# Shaping an antibody interface on a rhodanese domain

The starting design is an antibody Fv that sits across helices and loops of its target, a rhodanese domain-containing protein from Bacteroidota. All structures here come from models, and the effects on binding are computed from them rather than measured.

Target sequence: MISGISEAKLKDWEQAQKPFQLIDVREADERVAHNIGGDWIPLGEIIRRREEISREIPVVFYCRKGIRSQIAIQRLLGTGQFNSDLLFNLTGGIGEG

Starting design: VH: EVQLQQSGPELVKPGASVKMSCKASGYTSDYDIMHWVKQKPGQGLEWIGFIYPSSGLTKYNEKFKGKATLTSDKSSSTAYMELSSLTSKDSAVYYCARSTVWPQYLLYWGQGTTLTVSS VL: DVLMTQTPLSLPVSLGDQASISCRSSQSLLSLSFTSRLEWYLQKPGQSPKLLIYKASNRASGVPDRFSGSGSGTDFTLKISRVEAEDLGVYYCFQNLNGLYTFGGGTKLEIK

A model of the two together, with the target as the first chain:
Amino acid sequence: MISGISEAKLKDWEQAQKPFQLIDVREADERVAHNIGGDWIPLGEIIRRREEISREIPVVFYCRKGIRSQIAIQRLLGTGQFNSDLLFNLTGGIGEG
Amino acid sequence: EVQLQQSGPELVKPGASVKMSCKASGYTSDYDIMHWVKQKPGQGLEWIGFIYPSSGLTKYNEKFKGKATLTSDKSSSTAYMELSSLTSKDSAVYYCARSTVWPQYLLYWGQGTTLTVSS
Amino acid sequence: DVLMTQTPLSLPVSLGDQASISCRSSQSLLSLSFTSRLEWYLQKPGQSPKLLIYKASNRASGVPDRFSGSGSGTDFTLKISRVEAEDLGVYYCFQNLNGLYTFGGGTKLEIK
């Protein structure tokens, strides 16, 4: 089961100064059109670039609807190199930009 | 290393239009984004807008909508800015500056194109 | 619209002095990952601007360690621990949160 997190909960983490990594798994055109931050690792590159992803602090993945980011987490868990307790899907994504 | 070569100085009359260019050489990628920045003599920097050549997406500072039009020719790695309905307020140095989708800071800048609008 | 306010507008110094430049934004520049979308640029006389600092505190490649950036959210500071002649020019802060791009008004570092 992949953990979900809301934008509201992320704001709580931010206010509590809880460290986390944010990852945008959308395509380049989508990020250029609507950039809310985080490291940019499109879904198709997630395994090749997995060394850029923390294994020590929570990591939140996002896309437009929450589907591609869920797939990204599934692929990373499939490597056996990541702790499922640290990987979070932004529930419902960020929507249209 | 990336270099941005801008077109030469322009002297034009009020009411005319001008189109200036910014050619990138060296390392380029499909993720490159070209920004344009205005600087009036003795004044600060103003962001005009950007173009993302891979899709043609543009974004403009609202102040420059209707004044500036950004285009590109991806095959020649050249970005263009056209300024229309010129007045003396448009006299400035115009810079191009390059970012990418990631990272997005403006690491490479052109040398500037001086535009003088004079009757 | 994000307004970026720099102080002072002019900062006269002697070579070897410590310098401090302030930038304040009208809105928080924090992304969801606690990184501030704030950069510092230097424009030396007769030259194009050059990147000094990104993400509020990270020095760009080749930038001397006498430059340091600090701050988060709305209030940011650029410090130069010992000013050299090559540091003279105009410093600009710049925000790039959510595709909204704004320069500060600039701070001129000059010999008094």

Numbering runs sequentially along each chain rather than following an antibody scheme. VH Phe50, Tyr52, Leu57 and Val101 gather around target Val32, while VH Tyr31 and Trp102 lie against target Trp40. VL reaches through CDR-L1 to a second patch around target Leu22. Each round tests a mutation against the parent, the best design so far.

## The VH aromatics and CDR-L3

Can leucine stand in for a ring, as in VH F50L? The variant ranks far worse. VH Phe50 rests against target Val32, and with leucine the model finds no reliable placement for the antibody. The broad ring probably fills space that leucine cannot, though there are no trustworthy new contacts to confirm this.

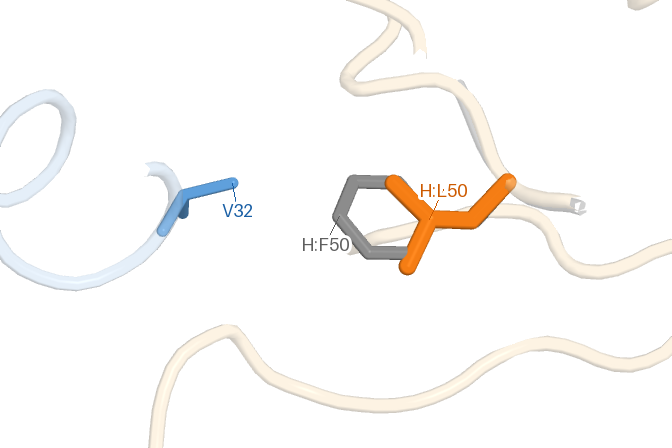
VH F50L near target Val32, with the variant laid onto the parent's pose, the old side chain gray, the new one orange and the target blue. Dashes in these pictures mark polar contacts in a single prediction; the text counts only contacts that most of the models share.

What does a negative charge do in VH Y31D? It makes a poorer predicted binder. Tyrosine lies against target Ala28 and Trp40, whereas aspartate only grazes Trp40. VH Trp102 gains a contact with target Arg31, but that apparently cannot replace the lost aromatic surface.

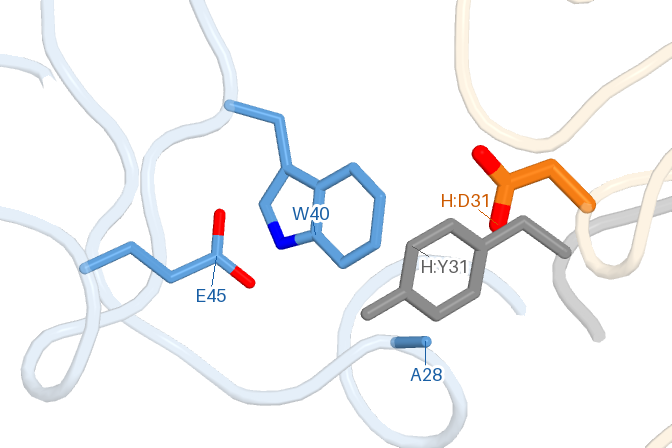
VH Y31D beside target Ala28, Trp40 and Glu45.

How does a small polar side chain fare in VL G99S? The ranking is about the same, and the parent stays. Glycine has no consistent contact, while serine forms a hydrogen bond to the backbone of target Val32. Such a bond may do little more than replace one to water.

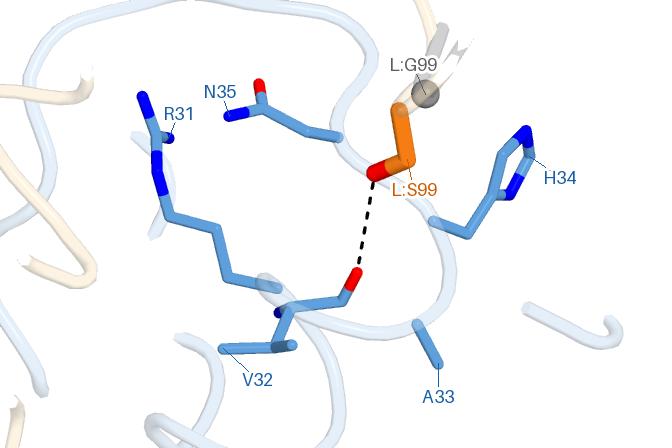
VL G99S with the target stretch from Arg31 to Asn35.

What if VH Y31F keeps the ring and removes only its hydroxyl? This ranks worse. Phenylalanine could in principle cover target Ala28 and Trp40 as tyrosine does, yet no dependable pose emerges. The hydroxyl seems to matter, although the parent's contacts do not show why.

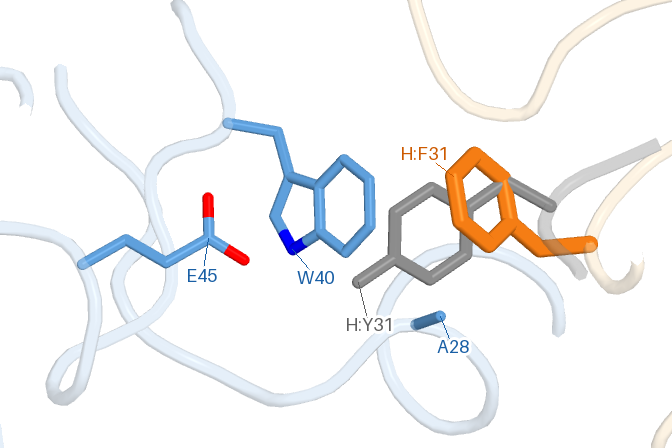
VH Y31F alongside target Ala28, Trp40 and Glu45.

Does a larger side chain suit CDR-L3 in VL L97Y? It ranks better and becomes the parent. Leucine makes no lasting contact, and tyrosine merely brushes target Asn35. So light a touch hardly explains the gain; the ring may instead help shape the loop.

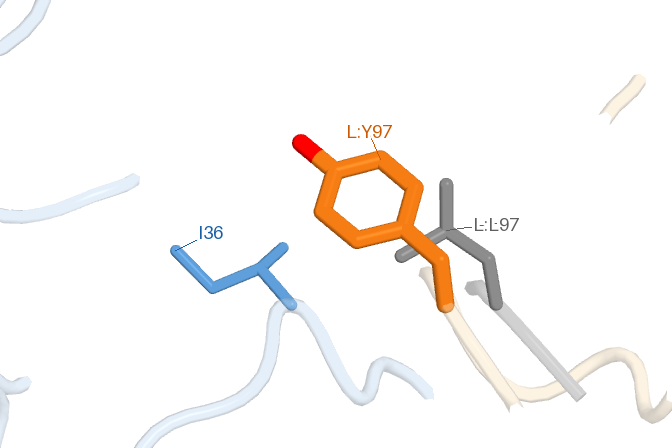
VL L97Y shown with target Ile36.

## Along the target loop from Asn35 to Trp40

What happens when VH W102S shrinks a CDR-H3 side chain? The design ranks worse. Tryptophan spans target Asp39 and Trp40, but serine reaches only Trp40. Contacts appear elsewhere, from VH Ile33 to target Val32 and from VL Phe34 to target Gln17 and Lys18, apparently without making up for the missing ring.

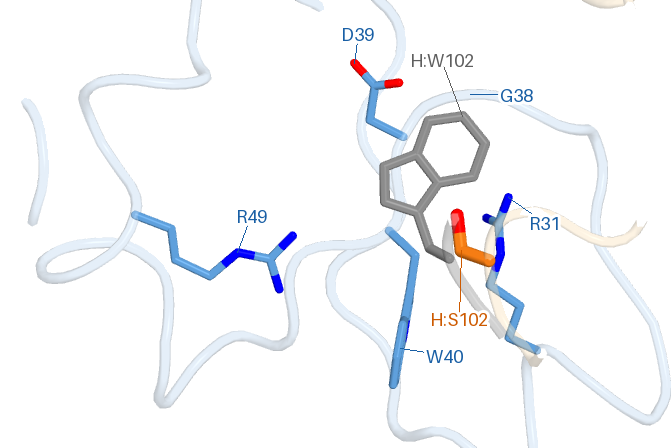
VH W102S among target Arg31, Gly38, Asp39, Trp40 and Arg49.

How does VL R37L, which removes a positive charge, compare? It is a better predicted binder and joins VL L97Y in the parent. Arginine bonds to the backbone of target Gly38, but also sits near the positive charge of target Arg31. Leucine gives up that hydrogen bond and settles against target Gly37, so relief from repulsion is a plausible cause. VH Tyr31 also gains a hydrogen bond to target Glu45, suggesting a use for its hydroxyl.

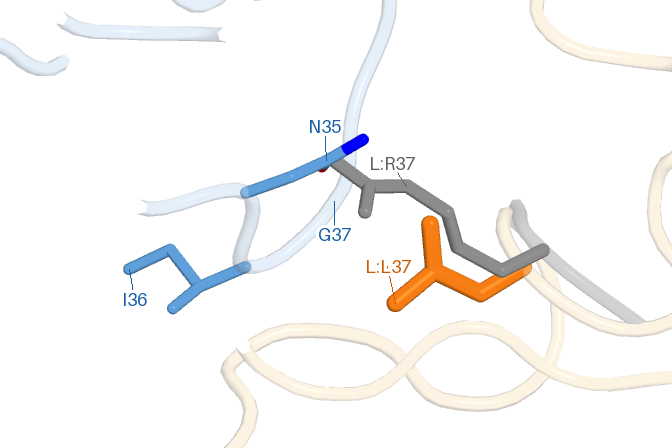
VL R37L near target Asn35, Ile36 and Gly37, with the old binder laid onto the new pose.

Does VH W102S behave differently in this new parent? Again it ranks worse. Serine keeps target Trp40 and loses Asp39, as before. Despite some new packing elsewhere, VH Gln104 loses its hydrogen bond to target Arg31, VL Leu37 leaves target Gly37, and the salt bridge from VL Lys55 to target Asp39 breaks. The tryptophan may brace both chains against this loop.

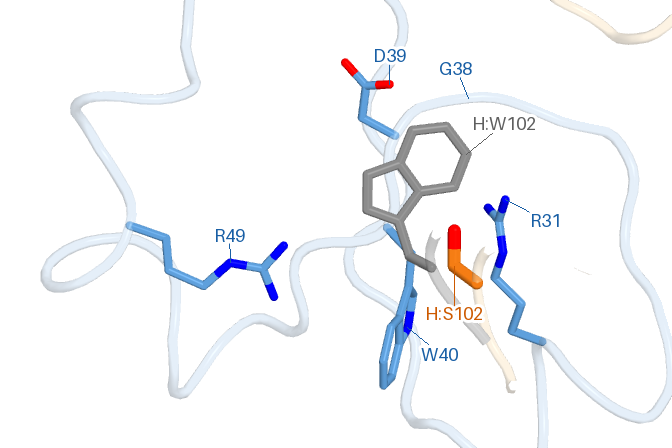
VH W102S in the updated parent, with target Arg31, Asp39 and Trp40 among the residues drawn.

## CDR-H2 and the VL loops

What comes of trading an aromatic for an aliphatic side chain in VH Y52L? The result is a far poorer predicted binder. Tyrosine covers target Asp29 and Val32, whereas leucine meets Ala28 and Asp29 and leaves Val32. Other contacts rearrange too, with VH Leu57 exchanging target Ala33 for Asp29. As at VH position 50, a ring seems to fit around the valine better than a branched chain does.

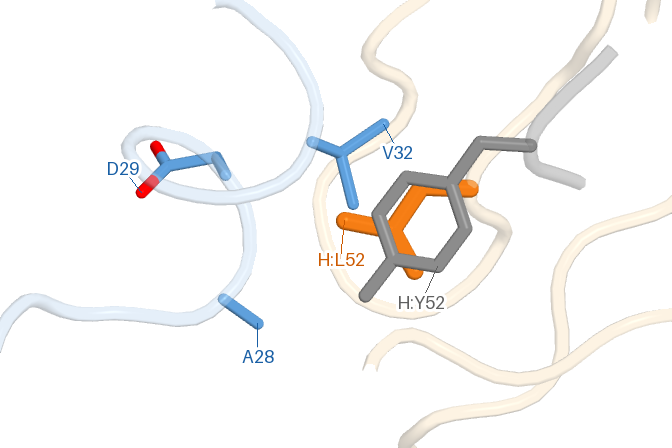
VH Y52L next to target Ala28, Asp29 and Val32.

Is there a place for hydrophobic bulk in VL G99I? This mutation ranks worse. Where glycine makes no regular contact, isoleucine skims target Ala33, His34 and Asn35. Since serine was tolerated, the cost may come from putting a bulky, branched group beside a polar loop without burying it well.

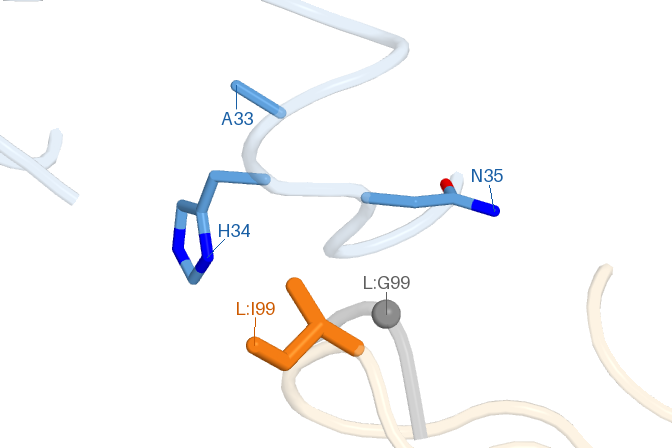
VL G99I facing target Ala33, His34 and Asn35.

What follows when VL L32G removes a CDR-L1 side chain? The variant ranks far worse. In this parent, leucine nestles among target Glu7, Leu22, Ile36 and Tyr62, and its backbone forms a hydrogen bond with that of Ile36. Glycine makes only faint contact with target Phe20 and Leu22. The antibody shifts, and VH Tyr31 and Gln104 lose their hydrogen bonds to the target, which suggests that this side chain anchors the whole pose.

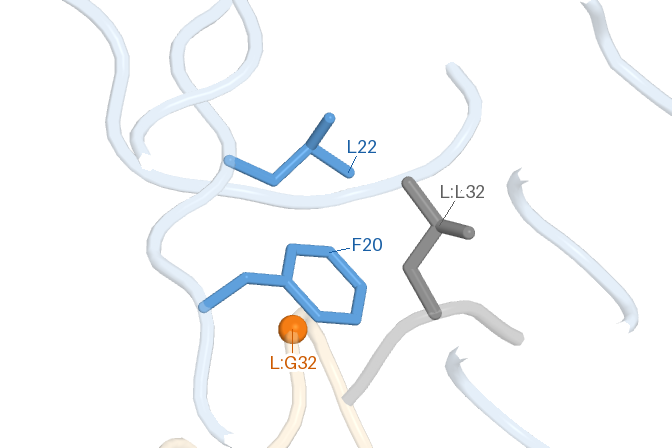
VL L32G near target Phe20 and Leu22, with the old binder laid onto the new pose.

## Polar contacts and the hydrophobic patches beside them

Can an amide take over from tryptophan in VH W102N? Predicted binding is poorer. Asparagine retains target Trp40 and adds a hydrogen bond to target Arg31, but gives up Asp39. Meanwhile VH Gln104 loses its own bond to Arg31, and VH Tyr31 its bond to target Glu45. Together with the serine results, this points to a need for a large surface here.

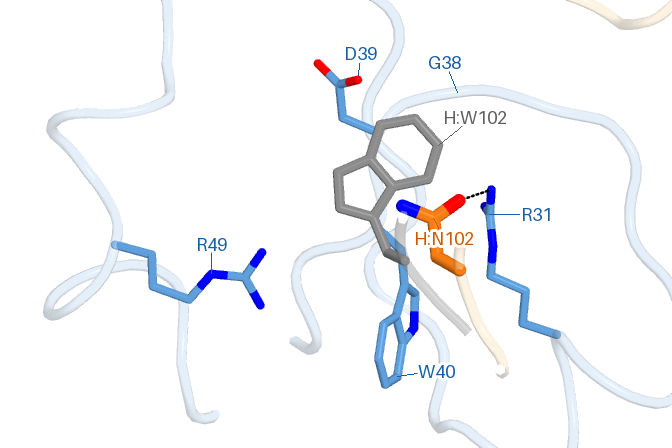
VH W102N with target Arg31, Gly38, Asp39, Trp40 and Arg49.

What does turning an amide into an acid do in VL N96D? The ranking is essentially unchanged, so the parent is kept. Asparagine scarcely reaches target Asn35, while aspartate lies against it and forms a hydrogen bond. The bond from VH Tyr31 to target Glu45 disappears, perhaps cancelling the benefit.

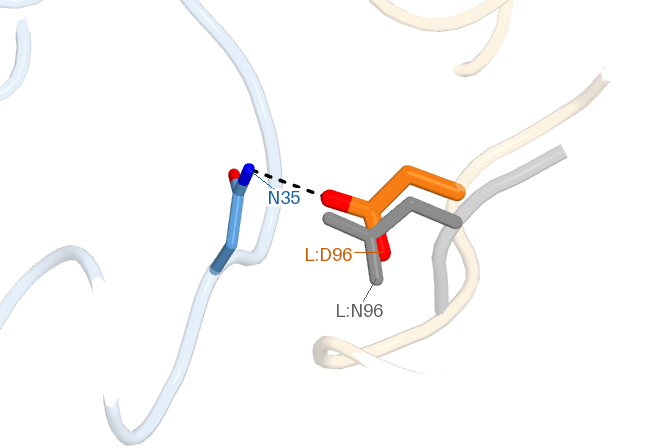
VL N96D beside target Asn35.

How does a more flexible hydrophobic residue fare in VL L32M? It ranks about level with the parent and is not carried forward. Methionine rests on target Leu10 in place of leucine's contacts, including the backbone bond to target Ile36. Set beside the glycine result, this suggests that hydrophobic bulk matters more than the exact partners.

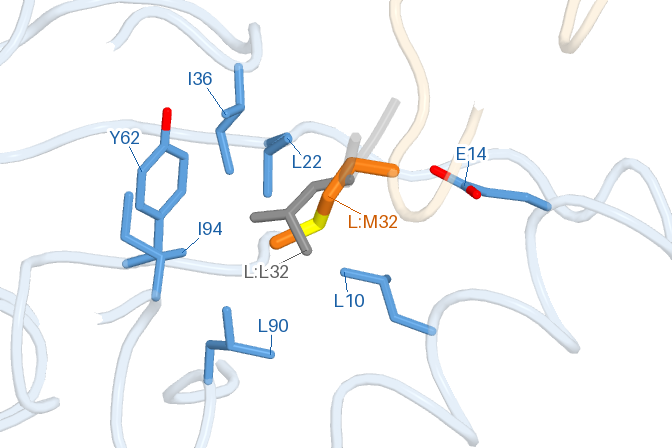
VL L32M amid target Leu10, Leu22, Ile36, Tyr62 and their neighbours.

What about a smaller, more polar residue in VH I33T? It ranks far worse. Both side chains touch target Val32, so that contact alone does not explain the drop. Threonine may place its hydroxyl in an unsuitably oily spot. Elsewhere, VL Leu37 parts from target Gly37, and VL Lys55 loses its salt bridge to target Asp39.

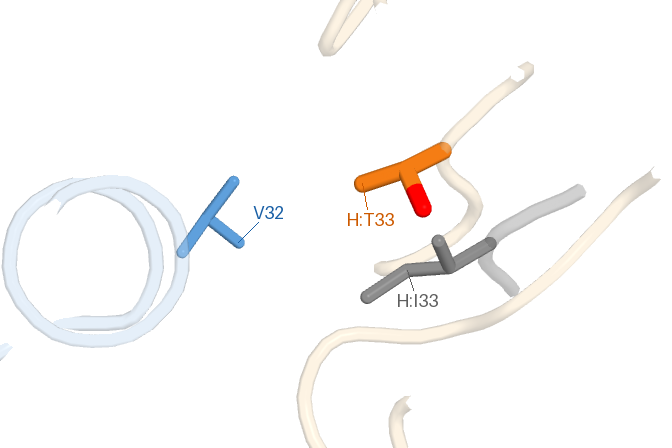
VH I33T against target Val32.

## The whole interface

The best design carries VL L97Y and VL R37L. It ranks far better than the start, and its interface is predicted with moderate confidence.

Final design: VH: EVQLQQSGPELVKPGASVKMSCKASGYTSDYDIMHWVKQKPGQGLEWIGFIYPSSGLTKYNEKFKGKATLTSDKSSSTAYMELSSLTSKDSAVYYCARSTVWPQYLLYWGQGTTLTVSS VL: DVLMTQTPLSLPVSLGDQASISCRSSQSLLSLSFTSLLEWYLQKPGQSPKLLIYKASNRASGVPDRFSGSGSGTDFTLKISRVEAEDLGVYYCFQNYNGLYTFGGGTKLEIK

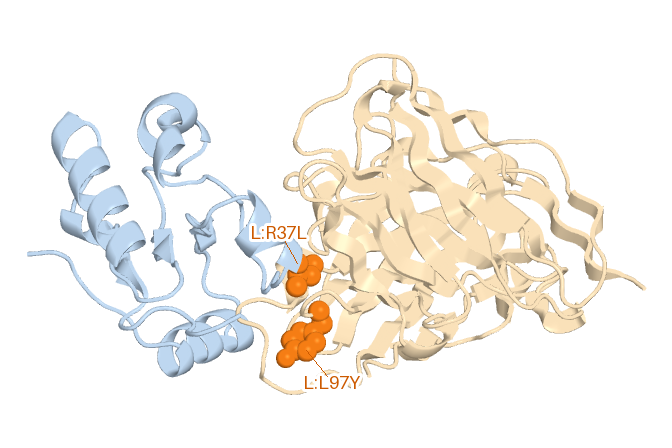
The final complex, with the target pale blue, the binder pale orange and the side chains from VL R37L and L97Y as orange spheres.

The predictions favor a hydrophobic enclosure for target Val32, with aromatic rings at VH 50 and 52 and isoleucine at VH 33. Against target Trp40, they favor tyrosine at VH 31, hydroxyl included, and tryptophan at VH 102. In VL, they prefer a substantial hydrophobic residue such as leucine or methionine at 32, uncharged leucine at 37 and, for less clear reasons, tyrosine at 97.

They argue against shrinking these anchors, placing a positive charge near target Arg31, or adding branched bulk at VL 99. Hydrogen bonds line the modelled interface, but adding one does not by itself make a better predicted binder.